The target is a type II toxin-antitoxin system RelE/ParE family toxin from Bacteroidales.

Target sequence: MQTCEIRILPEAEDFLSILPQTLVKEGYLSTYEAAEKIVDDIVDFISQLPNVPHYKIADSLAYHFAYLGVDIEYAFFRRKSARKTTWYVFFEQNQGRILVKHITNNWVEGQYIR

Starting nanobody, numbered sequentially along its chain: EVQLVESGGGLVQPGGSLRLSCAASGFLFRIYSMSWVRQAPGKGLEWVATIDPKGNEKDYVDSVKGRFTISRDNAKKSLYLQMNSLRAEDTAVYYCAASQTLSPGYGFYYDYRGQGTLVTVSS

Here is the predicted structure of the unmutated complex.
């Protein structure tokens, strides 16, 4: 197991930046503090990407994620406090670097992920 | 728009103290390692100090260890440098810089850099 560089690219960073406000505004959480903990958990999971299983997008569904590039992989996790929500992290892996390109969940894009 | 705005520079006598601040906006401050770098008149850039995203690990160039303290406040999106026991050789423009680093042992390079604040240490 090797340490590797992990970088969150601009689209994924922007998603994380607006996520707390979105979650509170849409009524999923009552406080920004609770929403910020979700961002913390996602960032902690990203830091562990070298140590979790990686999956490839099935060919039949690759069209939806084609804009992310070729050889895109993903990993996922569920928070203990919210087991109905699966968070997906899409990344490219190249020469000891992991580039996080897209972050989503099963409520938004689950139909395109197996 | 990304902005890093330094403040707190000025003229101070040797042995004095200054506290520099850097206000960040336009990026997710909490996932970036933050650094202070400085440029003395007629010289190149010198790294001064770095603090990790969570504020747990701090590192300093040898010449400032024990005199300077780096800190951050993620809620205020702000970076600080407390400079004590200032010396003439500390005279420089001090810049705030950000680099995204999510795992140890790889790549410290600056994604963003501010305009700088001048510190002059003179009798």
């Amino acid at each position: 197991m090797q340490t590797c560089e992990i970088r969150i690219l601009p689209e994924a960073e922007d998603f994380l930046s607006i996520l707390p406000q979105t979650l509170v505004k849409e009524g999923y959480l009552s406080t920004y503090e609770a929403a910020e903990k979700i961002v913390d958990d996602i960032v902690d999971f990203i830091s562990q990407l070298p140590n979790v299983p990686h999956y490839k997008i099935a060919d039949s569904l690759a069209y939806h994620f084609a804009y992310l590039g070729v050889d895109i992989e993903y990993a996922f996790f569920r928070r203990k406090s919210a087991r109905k929500t699966t968070w997906y992290v899409f990344f490219e892996q190249n020469q000891g670097r992991i580039l996080v390109k897209h972050i989503t969940n099963n409520w938004v894009e689950g139909q395109y992920i197996r | 728009e990304v902005q890093l705005v330094e403040s707190g520079g000025g003229l101070v006598q040797p042995g004095g103290s200054l506290r520099l601040s850097c206000a960040a906006s336009g990026f997710l401050f909490r996932i970036y390692s933050m650094s202070w770098v400085r440029q003395a008149p007629g010289k190149g850039l010198e790294w001064v100090a770095t603090i990790d995203p969570k504020g747990n690990e701090k590192d300093y160039v040898d010449s400032v260890k024990g005199r300077f303290t780096i800190s951050r406040d993620n809620a205020k999106k702000s970076l600080y440098l407390q400079m004590n026991s200032l010396r003439a050789e500390d005279t420089a423009v001090y810049y705030c810089a950000a680099s995204q680093t999510l795992s140890p042992g790889y790549g410290f390079y600056y994604d963003y850099r501010g305009q700088g604040t001048l510190v002059t240490v003179s009798s």

All structures and changes in binding described here are computed predictions, with nothing measured at the bench.

What happens when the binder's CDR3 takes on S99L+T101N+S103G+P104S? This mutant is expected to be a stronger binder than the start, and it becomes the reference on which further mutations are built. Unlike the threonine before it, N101 engages the target, resting against E5 and hydrogen bonding to the backbone of I6. The bond to target C4 passes from position 103 to S104, whose backbone can donate a hydrogen bond as proline's cannot. The unchanged L102 gains a backbone bond with target I6 and packing against V43 and I46, while position 99 still makes no lasting contact. CDR3 seems to fit the target's strand better, though no single mutation can take the credit.

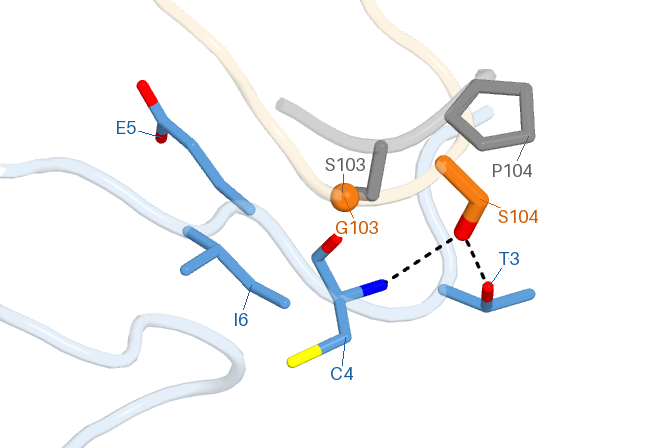
P104S and S103G beside target T3, C4, E5 and I6, with old side chains in gray, new ones in orange and target residues in blue. The close-ups each come from a single predicted structure, whose polar contacts are dashed; only those that persist from model to model count as bonds in the text.

How does CDR1 respond to the aromatic rings of L28Y+I31Y? The pair is predicted to be severely damaging. In the reference, L28 lies against target E13 and L16 and hydrogen bonds to E13 through its backbone, whereas Y28 meets only S17. Y31 keeps the contact with target V43 but loses E13. The rings may be too bulky to let the loop settle against this helix.

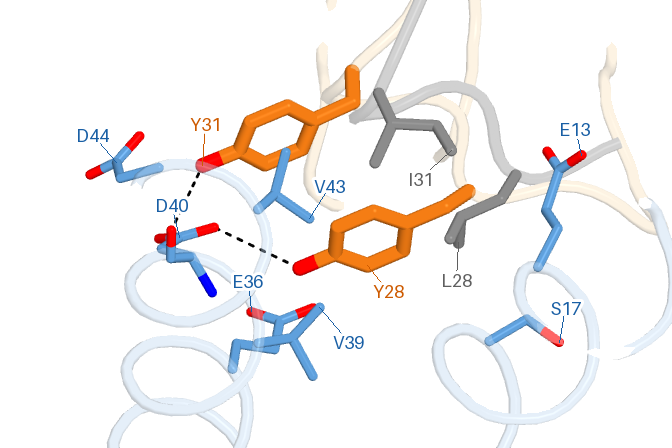
L28Y and I31Y among target residues including E13, S17 and V43.

What does L102G+S104T do in CDR3? A weaker binder is expected. L102 pairs its backbone with target I6 and fills a largely hydrophobic patch formed by I6, I8, V43, I46 and S47. Neither G102 nor T104 holds on to the target, so the bonds to C4 disappear too. Emptying the patch is a plausible cause, although the effects of the two mutations cannot be separated.

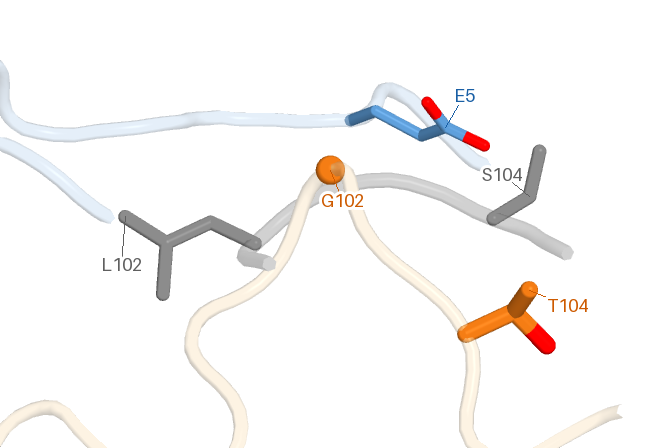
L102G and S104T near target E5, with the old binder laid onto the new pose.

What comes of adding negative charge to CDR3 with G103E+Y109E? It is predicted to be damaging. E103 leans on target C4, which the glycine only grazed, but E109 loses the tyrosine's hydrogen bonds to target E5 and R7. Binder N101 also lets go of the strand. Glutamate is shorter than tyrosine and could be repelled by target E5, which may explain part of the loss.

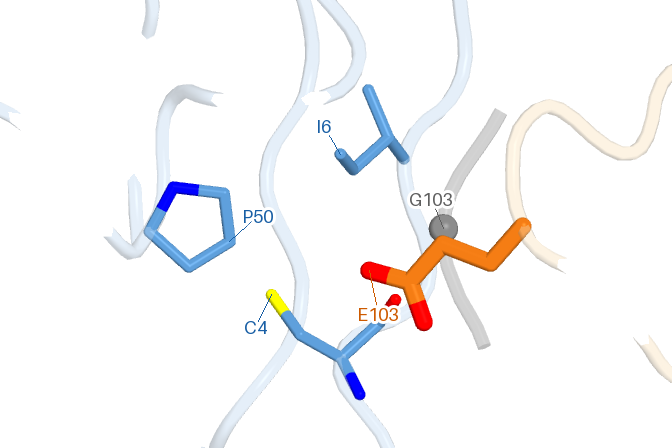
G103E with target C4, I6 and P50.

How does R30V+Y32R+G103A+Y106F fare, spanning CDR1 and CDR3? This mutant is expected to be a much weaker binder. It cannot be placed reliably on the target, so only the old contacts offer clues. R30 forms a salt bridge with target D40, and Y32 both packs against and hydrogen bonds to target E13, while G103 and Y106 have little or no contact. Suspicion therefore falls on the CDR1 mutations, without proof.

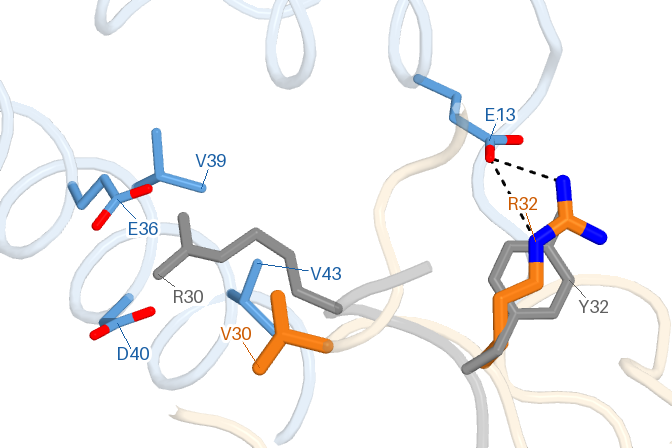
R30V and Y32R with target E13, E36, V39, D40 and V43.

What about P53I, on its own in CDR2? It is predicted to be advantageous, and this mutant becomes the reference. The proline has no stable contact, and the isoleucine merely brushes target V43, too little to explain the gain. Nearby, binder R30 shifts its packing from target V39 to D40 and V43, so the benefit may come indirectly from how the loops sit on this helix. It comes despite the loss of the hydrogen bond from Y109 to target R7.

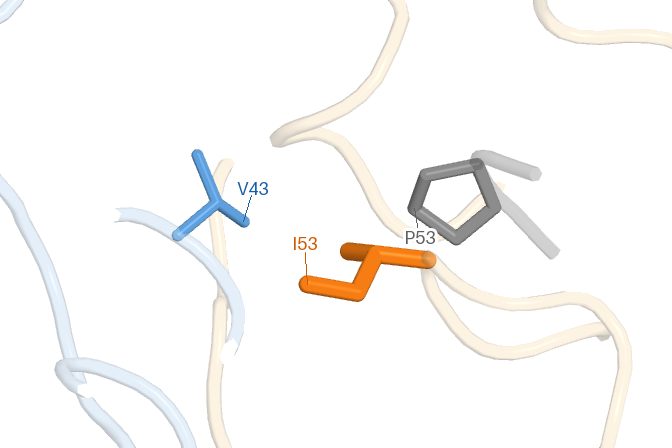
P53I next to target V43.

What follows from enlarging a hydrophobic CDR3 side chain with L102F? Binding is expected to be weaker. F102 touches target I6, I8, V43 and I46, as leucine does, and also reaches S47. However, its backbone hydrogen bond with I6 is gone, and neighboring N101 no longer rests on target E5. The ring probably fits the patch only by pushing the loop out of line with the strand.

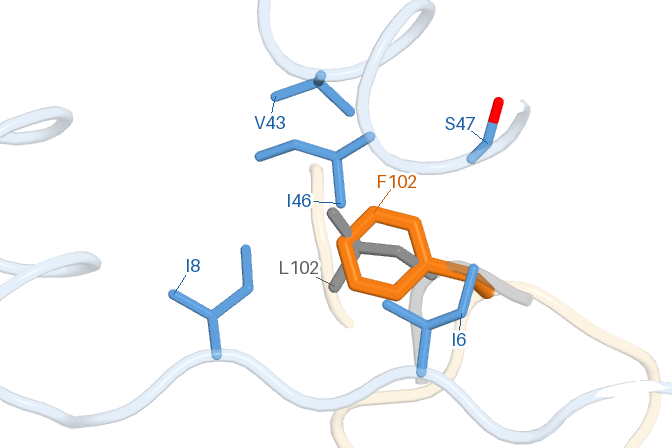
L102F among target I6, I8, V43, I46 and S47.

Where does L28K+R30Y+S104R+Y109I lead? The combination is predicted to be highly damaging, and no dependable bound arrangement emerges. In CDR1, it puts a charge where L28 meets the hydrophobic target L16, and removes the charge with which R30 pairs with target D40 and D44. In CDR3, a long arginine replaces the small serine beside target T3 and C4, while the replaced Y109 only skims R7. Several of these changes could contribute.

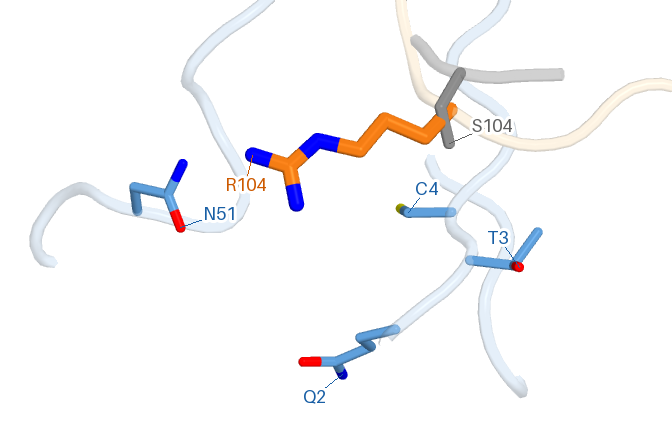
S104R with target Q2, T3, C4 and N51.

What is the effect of trimming side chains in CDR1 and CDR3 with I31V+F108G? The result is expected to be a stronger binder, and both mutations are carried into the new reference. V31 retains isoleucine's hydrophobic contact with target V43 and gives up the one with E13. Position 108 has no persistent contact before or after. These contacts do not account for the improvement, and either mutation could be responsible.

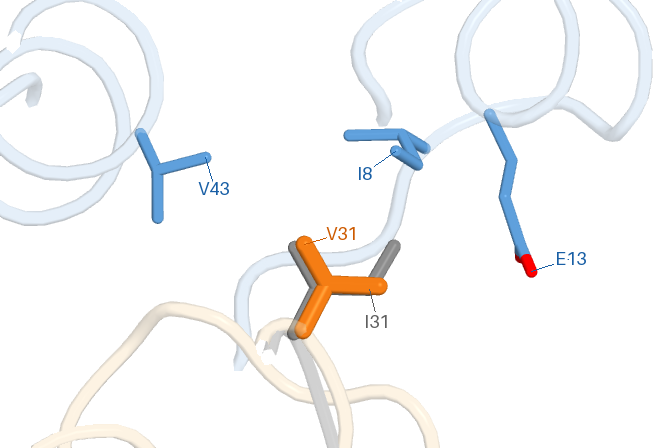
I31V near target I8, E13 and V43.

How does L28V+G105E+Y106T+D111K compare? A far weaker binder is expected. In CDR1, V28 preserves the backbone bond to target E13 but touches S17 in place of L16. In CDR3, E105 settles against target T3 and position 106 remains disengaged. K111 loses the aspartate's salt bridge to target R7, and turning an attractive pair into like charges is a likely part of the cost.

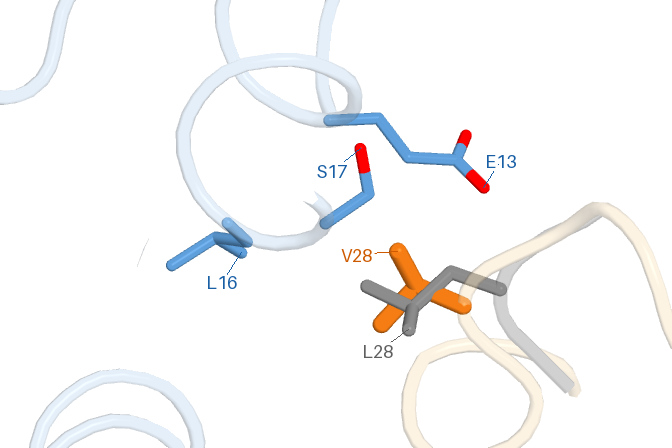
L28V beside target E13, L16 and S17.

What do the larger side chains of L28R+Q100W+N101Y+D111W bring? They are predicted to be very damaging, leaving no trustworthy model of the complex. Besides replacing L28 in CDR1, this mutant alters much of the polar surface that CDR3 presents to the target. Q100 hydrogen bonds to target R7, E13 and the backbone of I8, N101 bonds to the backbone of I6, and D111 pairs with R7. Large rings are unlikely to reproduce that geometry.

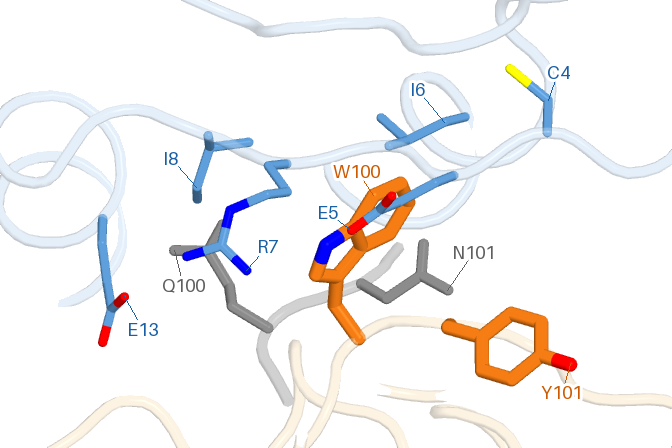
Q100W and N101Y with target C4 through I8 and E13, the mutant laid onto the earlier design's pose.

And how does CDR3 take L102V+D111T? This pair is predicted to be damaging. V102 maintains the backbone bond with target I6 and the packing against I6, I8 and I46. T111, being neutral, cannot form the salt bridge to target R7, and binder Q100 stops packing against that arginine as well. The contacts point more toward D111T, though a cost from the smaller valine cannot be excluded.

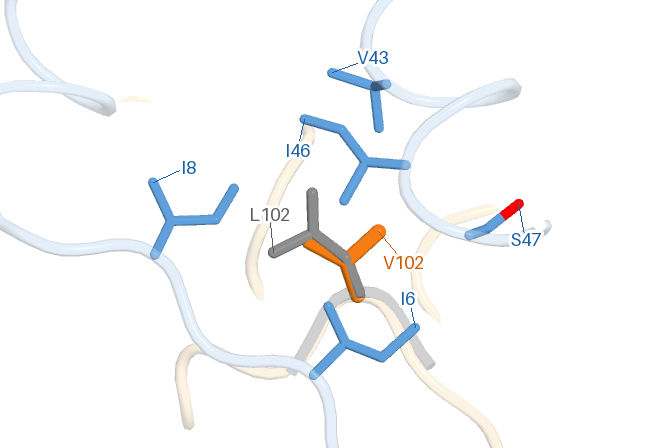
L102V among target I6, I8, V43, I46 and S47.

What results from R30Y+Y32H in CDR1 together with G105H+D111Y in CDR3? The mutant is expected to bind far more weakly, and its position on the target is too uncertain to read. It lacks the charged partners of target D40 and R7, as well as the tyrosine that holds target E13. G105 has only a glancing contact with target T3, so the combined loss of those polar pairings seems the likelier explanation.

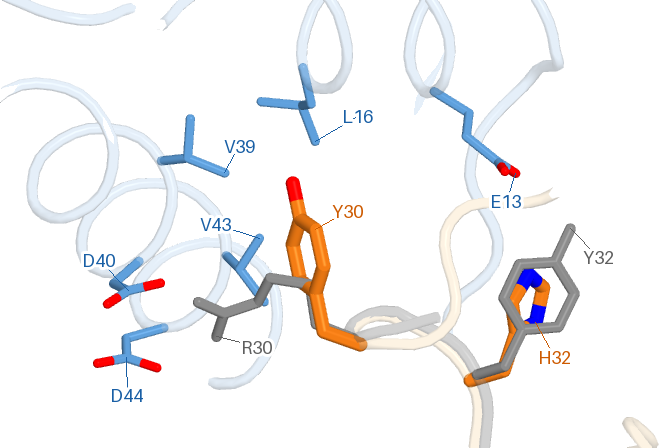
R30Y and Y32H with target residues including E13, D40 and V43, the mutant laid onto the earlier design's pose.

Does R30K+S104G make a difference? It is predicted to be tolerated, with about the same outcome as the reference, which stays in place. In CDR1, K30 gives up arginine's packing but keeps the salt bridge to target D40 and adds one to E36. In CDR3, G104 loses the backbone bond to target C4. Positive charge may be the main requirement at position 30, and the C4 bond is either dispensable or compensated for here.

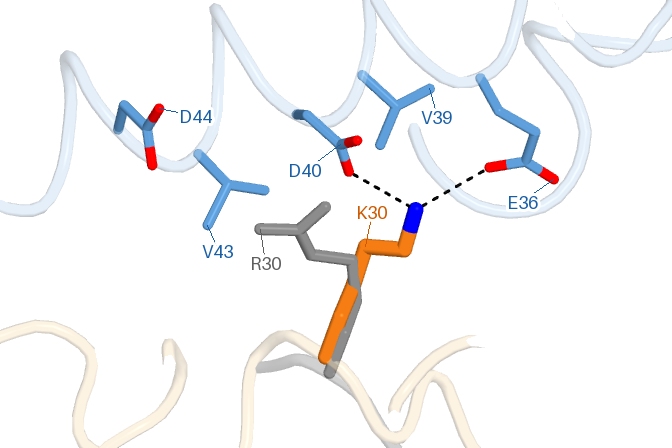
R30K with target E36, V39, D40, V43 and D44.

What does Q100L+G105N mean for CDR3? Weaker binding is expected. L100 still packs against target I8 and bonds to R7 through its backbone, but it has no amide side chain to hydrogen bond with E13 or the backbone of I8. Position 105 stays at the fringe of the interface. This suggests that glutamine is valuable for linking the target's strand and helix through polar contacts.

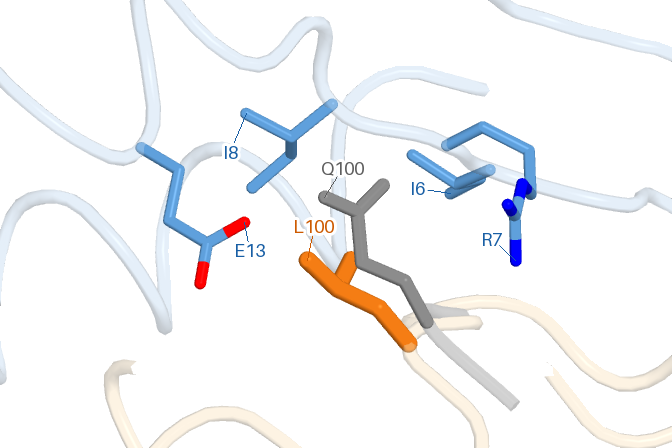
Q100L beside target I6, R7, I8 and E13.

How does the CDR1 mutation L28R behave alone? It is predicted to be damaging. R28 still touches target L16 and even forms a salt bridge with E36, but it loses both the packing and the backbone bond with E13. Binder Q100 also loses its hold on target R7. The new charge pair apparently does not repay the loss of leucine's close fit.

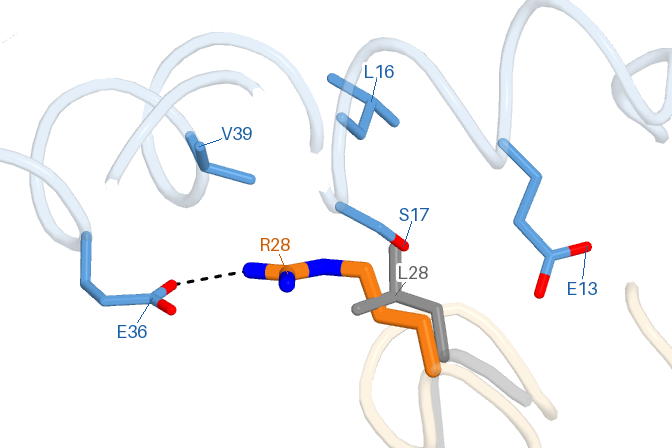
L28R with target E13, L16, S17, E36 and V39.

What if Y110F removes a hydroxyl from CDR3? The mutation is predicted to be tolerated, bringing no clear change, and the reference is kept. Neither ring makes sustained contact with the target, which fits the neutral result. Binder S104 picks up a hydrogen bond to the backbone of target Q2, with no evident benefit.

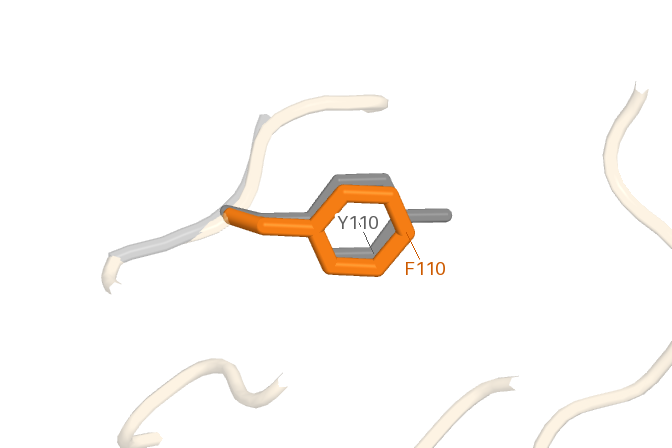
Y110F, with no target residue close enough to be drawn.

The best design overall is I31V+P53I+S99L+T101N+S103G+P104S+F108G. It is expected to be a much stronger binder than the start, and its interface is modelled with confidence.

Final sequence: EVQLVESGGGLVQPGGSLRLSCAASGFLFRVYSMSWVRQAPGKGLEWVATIDIKGNEKDYVDSVKGRFTISRDNAKKSLYLQMNSLRAEDTAVYYCAALQNLGSGYGGYYDYRGQGTLVTVSS

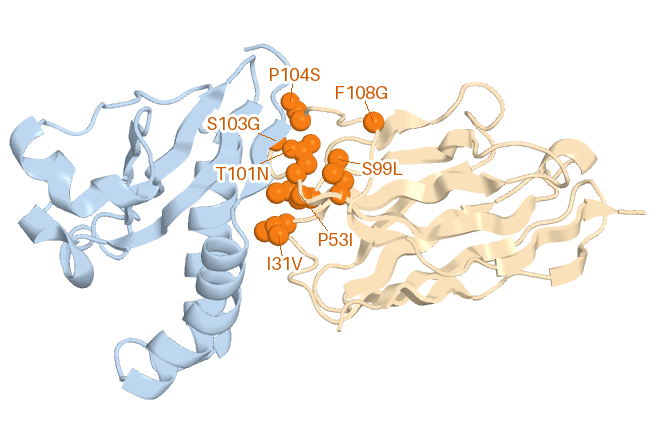
The whole final complex, with the target in pale blue, the binder in pale orange and side chains that differ from the start as orange spheres.

For this target, the predictions favor a CDR3 that runs closely along target residues C4 to I8. Leucine at binder position 102 suits the hydrophobic patch of I6, I8 and I46 while preserving the backbone bond to I6. The amide side chains of Q100 and N101 bond to the target's backbone, and the acidic D111 pairs with target R7. Small residues suit positions 103 and 104.

On the target's helices, the predictions favor leucine at binder position 28 against E13 and L16, tyrosine at 32 for E13, and a compact hydrophobic residue at 31 against V43. A positive side chain at 30, arginine or lysine, meets target D40, while the unmutated K54 pairs with D44. Isoleucine is preferred to proline at 53. L99 and G108 belong to the best design, but their individual value is unknown.

The clearest things to avoid are phenylalanine at 102 and arginine at 28, each predicted to weaken binding by itself despite making a new contact. The combined mutants also argue against stripping the side chain from 102, removing the charges at 30 and 111, and crowding positions 28, 31, 100 and 101 with aromatic rings.